Designing a minibinder against D-mannonate oxidoreductase

A tyrosine in a loop marks one end of this site on the NAD-binding D-mannonate oxidoreductase of Enterobacteriaceae. The rest includes a largely hydrophobic strand, an arginine-rich helix and a patch around a tryptophan. Nothing was measured: all structures and outcomes below were computed predictions.

Target sequence: MTTIVDSNLPVARPSWDHSRLESRIVHLGCGAFHRAHQALYTHHLLESTDSDWGICEVNLMPGNDRVLIENLKKQQLLYTVAEKGAESTELKIIGSMKEALHPEIDGCEGILNAMARPQTAIVSLTVTEKGYCADAASGQLDLNNPLIKHDLENPTAPKSAIGYIVEALRLRREKRAESVYGDVLR

Starting binder, 69 residues: MIREPLGDRTVELPDPPPGRDHLAVVSDSPAAIRILERAVADIPDVPVVRDGDNVALVDADDPDAFLRR

Co-folded model of the target and the binder:
């Protein structure tokens, strides 16, 4: 959330409401960088096209990451940016978010369902090396990372970003096989 | 069409039709994409298509349709 001095400045509002949006993107790691770049870019596409692309925001870690999701839900998934020009500052309310999820609020299943839905076209990540659980020395998955160990023992109830993606892919594959191959088999 | 910022460039991705089994996984970290490739290697028929410093992961019959040559 951007900190703004007392807002006598004009505020640009979205011309749409959330009913126009479909959660086409599930984003892992909704921080300031994502809100300043990808979510802002998606908002601009909604302004200039007839796109219905919205974002399902996901944070996985406790603490401030959870609080951010709670705040987005309270704000009806709207947030404000201040765009600094050479001569002025413009306030914009950003309306590209359709959902905001956290496992402690919405359950692991809520996040997996969002990622496995057919309308989800993109899963995007802005996470650090620690967040995708890489071993710094090898550049490979750190199998000693506690989140990875948990996910290997509990693949259908993941905690890591990679674990969520892997299980979501399995769910999408499973649903496709049930609807296509199950009907084809006698 | 969505353009995603990935490091110092953007990737243009077409709007998918509803109900298709295309899924793109996008990150500004090439290491995250390589780790994902390794993690999905044991899942049958999960094709991985890459475009430069980003990876599009498509779990549908026609992975090339997403990137269109």
């Amino acid at each position: 959330m951007t900190t703004i001095v007392d807002s006598n400045l004009p505020v640009a509002r979205p011309s749409w409401d959330h009913s126009r949006l479909e959660s086409r993107i599930v984003h892992l790691g909704c921080g300031a960088f994502h809100r300043a770049h990808q979510a802002l870019y998606t908002h601009h596409l909604l302004e200039s096209t007839d796109s219905d692309w919205g974002i399902c925001e996901v944070n996985l870690m406790p603490g401030n990451d959870r609080v951010l999701i709670e705040n987005l839900k309270k704000q009806q998934l709207l947030y404000t940016v201040a765009e600094k020009g050479a001569e002025s500052t413009e306030l914009k309310i950003i309306g590209s978010m359709k959902e905001a999820l956290h496992p402690e609020i919405d359950g692991c299943e809520g996040i997996l369902n969002a990622m496995a839905r057919p309308q989800t076209a993109i899963v995007s990540l802005t996470v650090t090396e620690k967040g995708y659980c890489a071993d710094a020395a090898s550049g490979q998955l750190d199998l000693n990372n506690p989140l990875i160990k948990h996910d290997l023992e509990n693949p259908t109830a993941p905690k890591s970003a990679i674990g969520y993606i892997v299980e979501a892919l399995r769910l999408r594959r499973e649903k496709r096989a049930e609807s296509v191959y199950g009907d084809v088999l006698r | 069409m969505i353009r995603e910022p990935l490091g110092d460039r953007t990737v243009e991705l077409p709007d998918p039709p509803p109900g298709r089994d295309h899924l793109a996984v996008v990150s500004d970290s090439p290491a995250a994409i390589r780790i994902l490739e390794r993690a999905v290697a044991d899942i049958p028929d999960v094709p991985v298509v890459r475009d430069g410093d980003n990876v599009a992961l498509v779990d549908a019959d026609d992975p090339d349709a997403f990137l269109r040559r």

The binder's third strand paired with target A121, V123 and L125 through backbone hydrogen bonds. Its first helix rested against the tyrosine, Y132, and its first strand lay across target Q38 and W53. Each round mutated the incumbent, the best design so far. Mutations always refer to the binder, and residues numbered above 69 always belong to the target.

Round 1 combined R3D, P18E, L23K and A24Y. Binder R3 and P18 made little contact, but on the third strand L23 nestled among T120 to V123, L169 and R172, and A24 paired with the target backbone. Relative to the incumbent, the set was predicted to disfavor complex formation. No reliable pose emerged. A charge in leucine's largely nonpolar niche was one plausible cause.

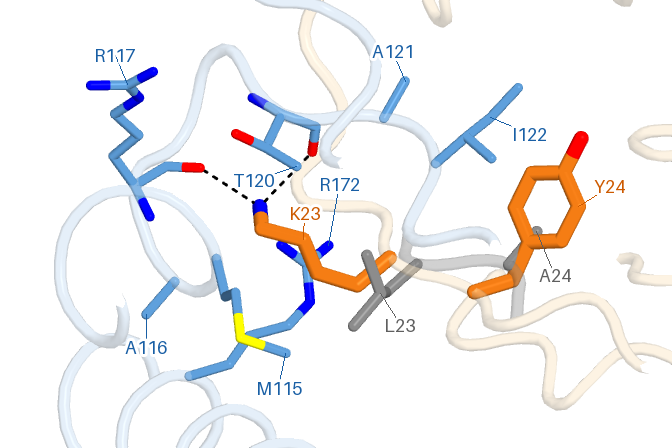
L23K and A24Y near target T120, A121, I122 and R172, with old side chains gray, new ones orange and target residues blue. Dashes in these pictures mark polar contacts in a single prediction; the discussion ignores those that don't recur across predictions.

Round 2 tried I35M and D45E. Helix residue I35 touched Y132, A134, Q140, L141 and I162, while loop residue D45 grazed R173. Modelled engagement remained about steady, and the incumbent stayed. Methionine met C133, L141 and I162, E45 made a backbone hydrogen bond to R173, and binder S29 stopped packing against Y132. Gains and losses may have cancelled.

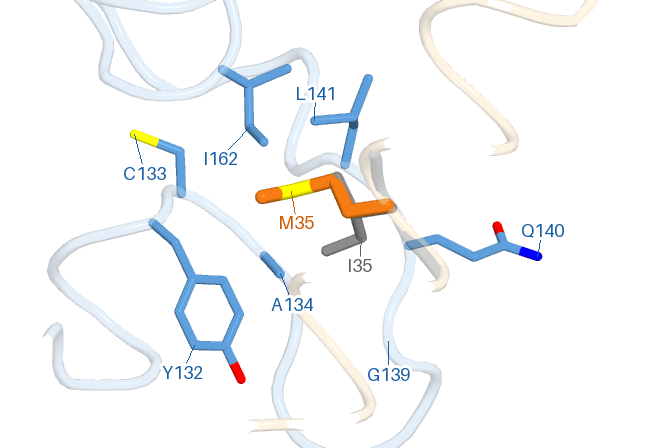
I35M among target Y132, C133, L141 and I162.

Round 3 made L13I in the second strand, where leucine leaned on I122, and D21W in a loop, where aspartate touched R176. Predicted affinity was reduced, and the binder could not be placed with confidence. Either the altered branching or the bulky indole might have fitted poorly.

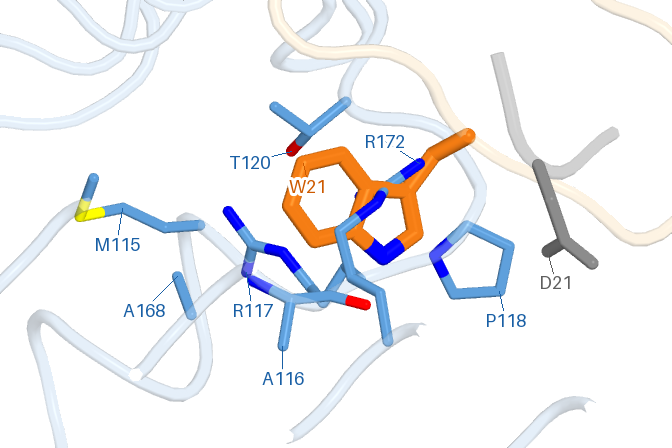
D21W overlaid on the earlier pose, near target P118, T120 and R172.

Round 4 paired I2F with P44E. First-strand I2 rested on target W53, and loop residue P44 made a backbone hydrogen bond to R173. With both mutations, modelled binding appeared unaffected, and neither was kept. Phenylalanine touched I122 instead, apparently trading one hydrophobic partner for another. E44 retained the bond, which needed no particular side chain.

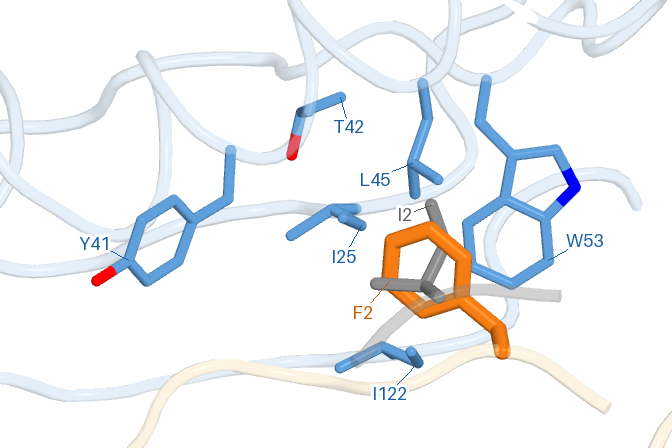
I2F near target Y41, W53 and I122.

Round 5 introduced I2V and E4I in the first strand. I2 touched target W53, while E4 lay against target Q38 and hydrogen-bonded to it. The pair was predicted to strengthen the interaction and entered the incumbent. V2 still met W53, and I4 reached both Q38 and I122. Binder D45 and D59 gained bonds to R173, although V26 left I122. A nonpolar residue at position 4 probably suited the neighboring target isoleucine, but neither mutation was tested alone.

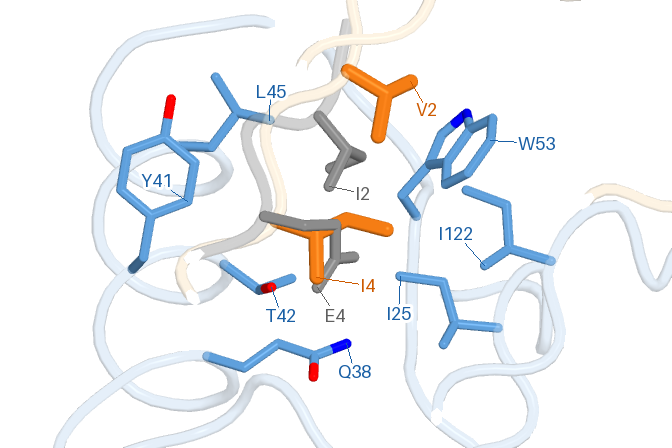
E4I and I2V with target Q38, W53 and I122.

Round 6 tested A24Q and D28E. A24 paired with A121 and V123, and loop residue D28 skimmed L125 and T126. Computed binding was weaker. The backbone pairing survived, E28 still brushed L125, and binder V26 regained I122, so the contacts did not explain the decline.

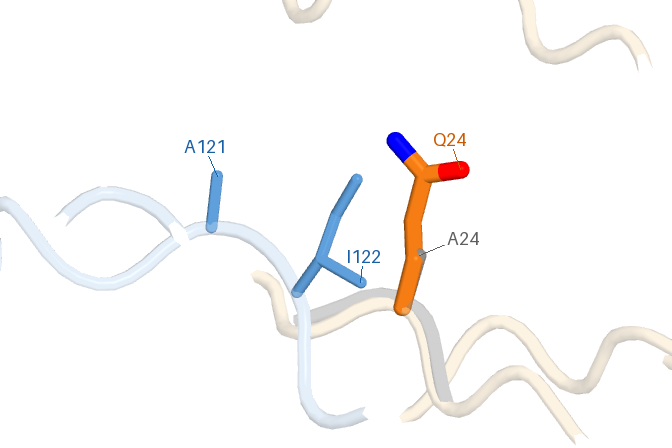
A24Q beside target A121 and I122.

Round 7 brought L6E and A31I. First-strand L6 lightly touched target F33, Q38 and T126, and helix residue A31 sat against Y132. Compared with the incumbent, the pair seemed to disfavor the modelled complex. E6 found no lasting partner, and I31 met G139 instead of Y132. A small side chain may have fitted better against the ring.

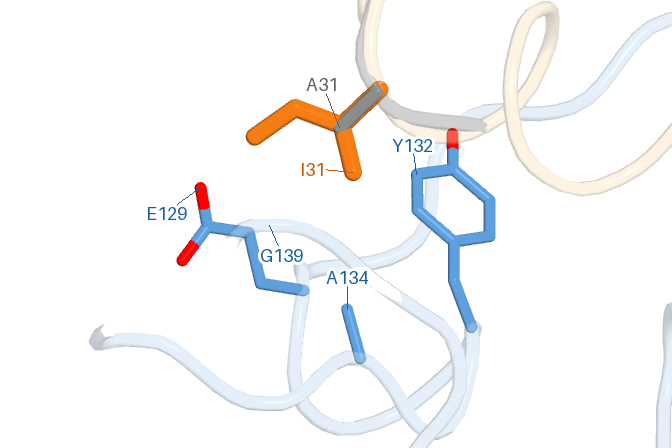
A31I near target Y132, A134 and G139.

Round 8 combined L13F, S29L, A39Y and D45Q. L13 touched I122, loop residue S29 lay against Y132 and hydrogen-bonded to it, helix residue A39 grazed I162 and V166, and D45 made a backbone bond to R173. Predicted engagement faded sharply, leaving no dependable pose. Added bulk or the missing serine hydroxyl could have been responsible.

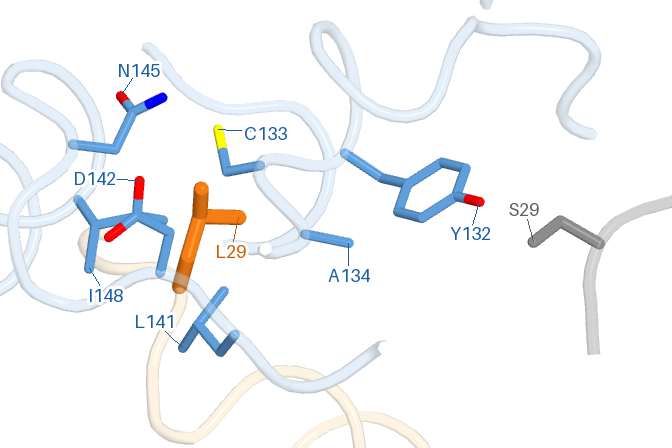
S29L overlaid on the earlier pose, near target Y132, C133 and L141.

Round 9 made P5V, A24P, V25I and I43F. First-strand P5 touched target Q38 and Y41, A24 paired with the target strand, V25 met I165, and loop residue I43 brushed V166. Expected affinity was greatly reduced, and the binder's placement was uncertain. Proline lacks the amide hydrogen used in strand pairing, which made A24P the natural, though unproven, suspect.

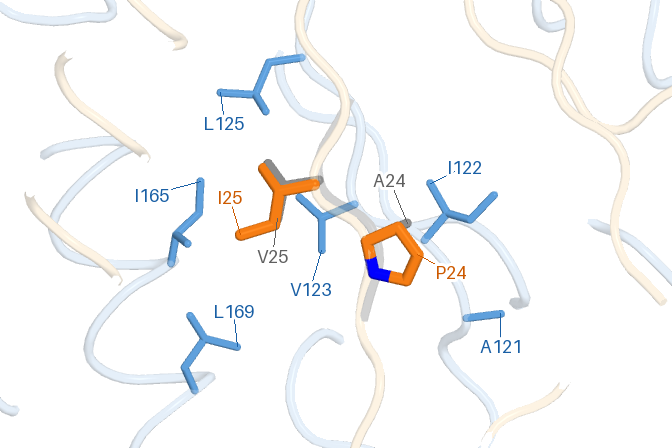
A24P and V25I with target A121, V123 and I165.

Round 10 tried S27I in the third strand and A32V in the helix, where the old residues touched L125 and Y132 respectively. In their presence, modelled binding appeared diminished. V32 kept Y132, but I27 only skimmed L125 and Y132. Among other shifts, binder S29 lost its hydrogen bond. The branched side chains may have crowded the tyrosine.

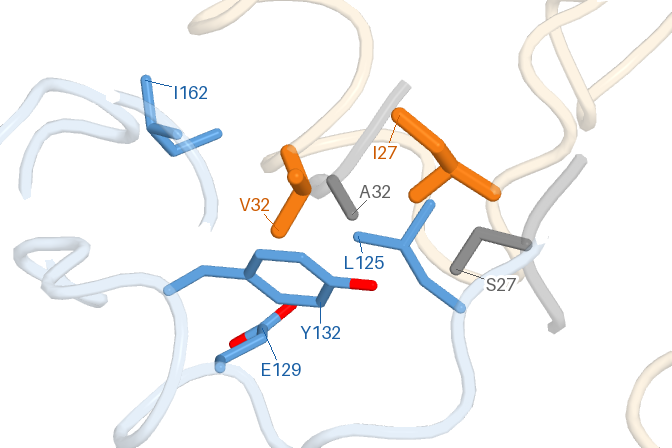
A32V and S27I near target L125 and Y132.

Round 11 paired I4R with D28V. I4 lay against target Q38 and I122, while D28 made only glancing contact with L125 and T126. The pair was predicted to weaken the interaction severely. No trustworthy pose remained, though a long, charged arginine seemed a poor match for I122.

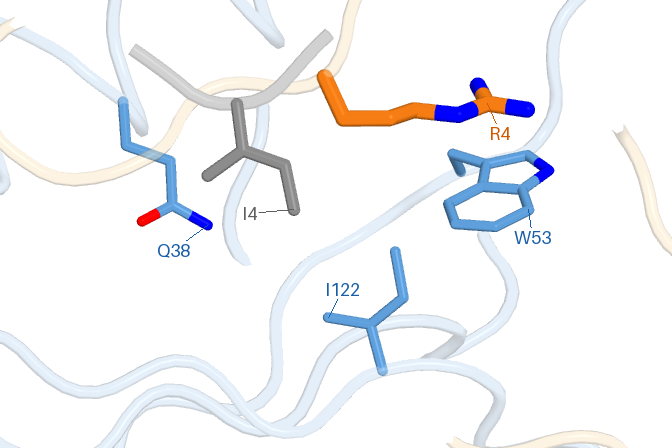
I4R overlaid on the earlier pose, with target Q38, W53 and I122.

Round 12 introduced V2I, A24V, D28L and I43F. V2 touched target W53 and A24 paired with the target strand, while D28 and I43 made only faint contact. Computed binding was tighter, and this variant became the incumbent. F43 lay against L169, R170 and R173, L28 reached target F33, and V24 kept the pairing, although I2 now only grazed W53. Valine favors strand geometry, and an aromatic ring can cover leucine and the nonpolar stems of arginines, so either might have helped.

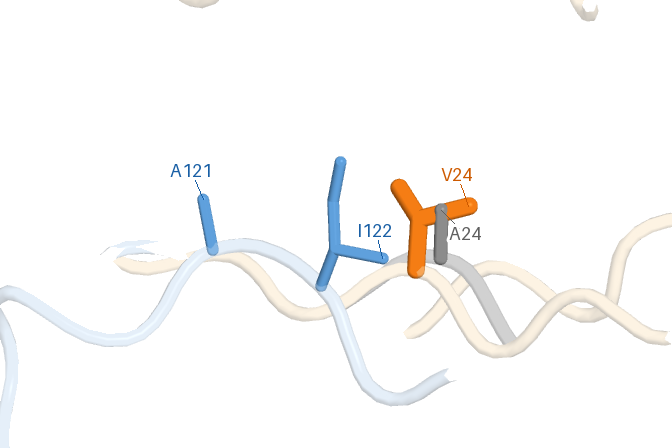
A24V beside target A121 and I122.

Round 13 made D21N and L28D. D21 formed salt bridges with R172 and R176, and L28 touched target F33. Relative to the incumbent, the pair was predicted to favor complex formation, and both were carried forward. N21 hydrogen-bonded to R176, and D28 settled on T126. Binder R3, I4 and L13 recovered contacts lost in the previous round, with target Y41, Q38 and I122 respectively. That reseating may have outweighed the lost salt bridges.

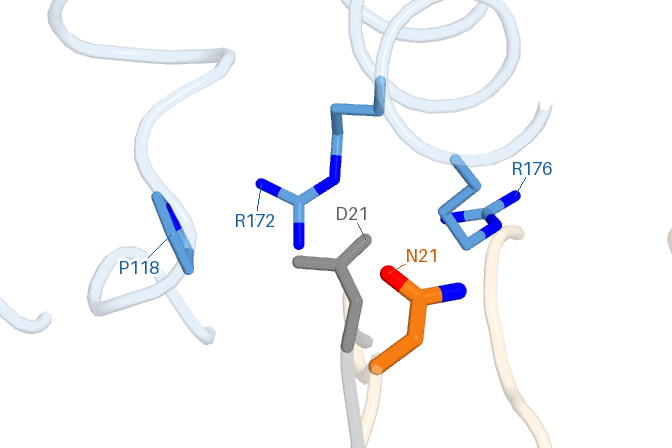
D21N with target P118, R172 and R176.

Round 14 tested V24A and S29R. V24 paired with A121 and V123, and S29 hydrogen-bonded to Y132. Modelled engagement fell steeply. A24 preserved the pairing, while R29 touched Y132 without the hydrogen bond. Binder P16 also left A121, and D59 lost its salt bridge to R172. Since alanine had served in earlier incumbents, suspicion leaned toward S29R, although losing valine could also have mattered.

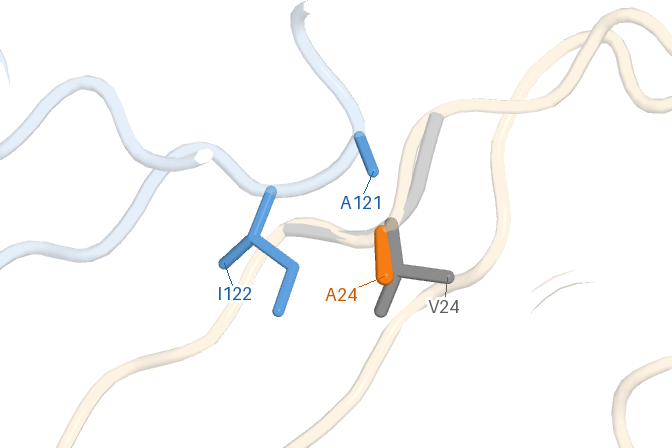
V24A beside target A121 and I122.

Round 15 brought H22P and R34P. Third-strand H22 touched A121 and made a backbone bond to R172, while helix residue R34 skimmed G139. Predicted affinity was reduced. P22 kept the bond but lost A121, P34 met Q140, and the contacts recovered in round 13 disappeared. Proline may have distorted the strand, the helix or both.

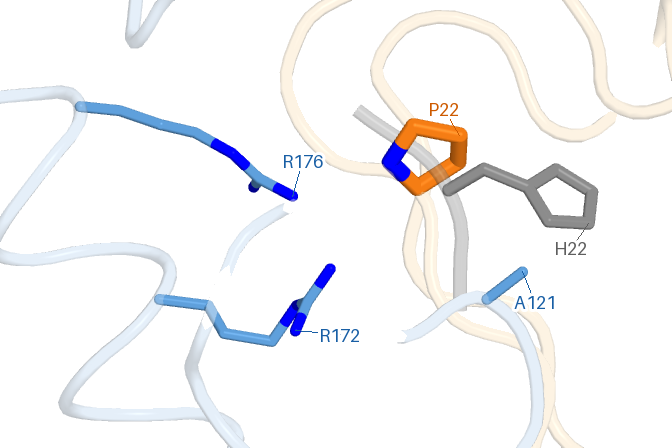
H22P near target A121, R172 and R176.

Round 16 tried I2V and R34K. I2 rested on target W53, and R34 scarcely reached G139. With these mutations, modelled binding appeared greatly diminished. V2 kept W53 and K34 had no stable partner, while binder L23 lost T120 to I122 and gained L169. That shift might explain the drop, but its origin was unclear, since I2V had been part of the gain in round 5.

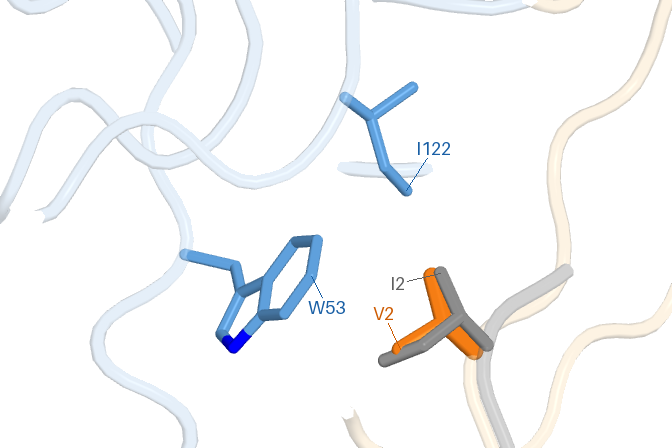
I2V with target W53 and I122.

Round 17 paired P16M with H22K. Loop residue P16 touched target W53 and A121, and H22 also leaned on A121. The pair was predicted to weaken the interaction greatly. M16 merely brushed W53, and K22 kept only the backbone bond to R172. Binder L23 lost T120 and A121, and D59 its bridge to R172. Packing around A121 seemed to have unravelled.

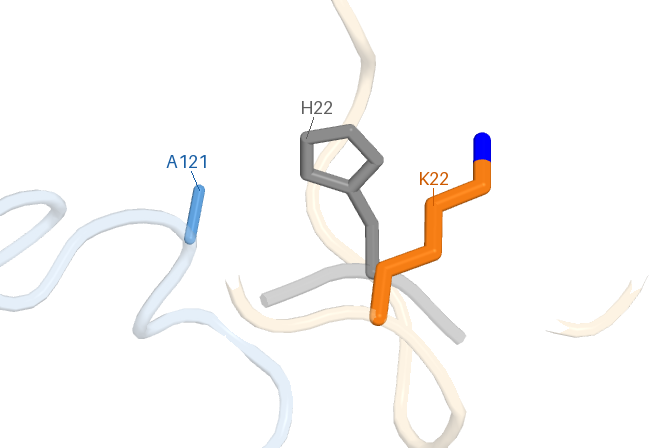
H22K beside target A121.

Round 18 combined P16E, V26I, V40A and F43R. P16 touched target W53 and A121, V26 paired with V123 and L125, helix residue V40 grazed V166 and L169, and F43 covered L169, R170 and R173. Computed binding was far weaker, with no convincing pose. Repulsion between R43 and the target arginines was one possible cause among several.

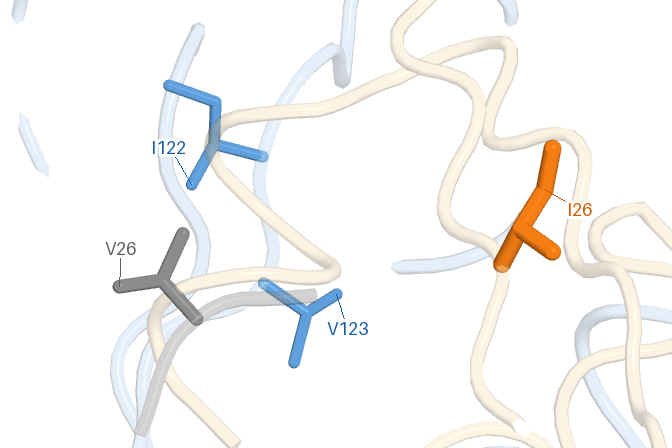
V26I overlaid on the earlier pose, with target I122 and V123.

The best design came from round 13 and differed from the start by E4I, D21N, A24V and I43F. It was predicted to bind far better than the starting binder, with a confidently modelled interface.

Final sequence: MIRIPLGDRTVELPDPPPGRNHLVVVSDSPAAIRILERAVADFPDVPVVRDGDNVALVDADDPDAFLRR

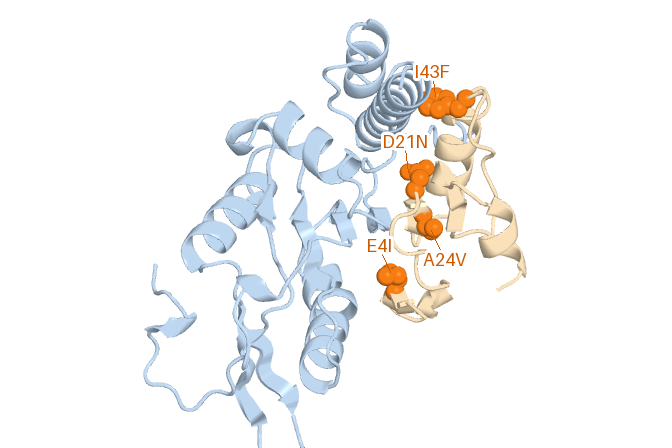
The final complex, with the target pale blue, the binder pale orange and side chains that differ from the start as orange spheres.

The predictions favored a binder whose positions 24 and 26 paired with the backbone of target A121, V123 and L125, with valine at both. Around that pairing they favored mostly nonpolar packing: binder I4 and L13 on I122, P16, H22 and L23 around A121, and an aliphatic residue at position 2 on target W53. At Y132 they favored a hydrogen-bonding serine at 29 and small neighbors at 27, 31 and 32, with a hydrophobic side chain at 35 nearby. Along the arginine-rich helix they favored an aromatic ring at 43 and a neutral hydrogen-bonding residue at 21, while binder D59, never varied, supplied salt bridges.

The predictions disfavored variants with positive charge at binder positions 4, 22, 23 or 43, added bulk around Y132, or new prolines in the pairing strand or helix. Because mutations always came in groups, each of these preferences remained an inference.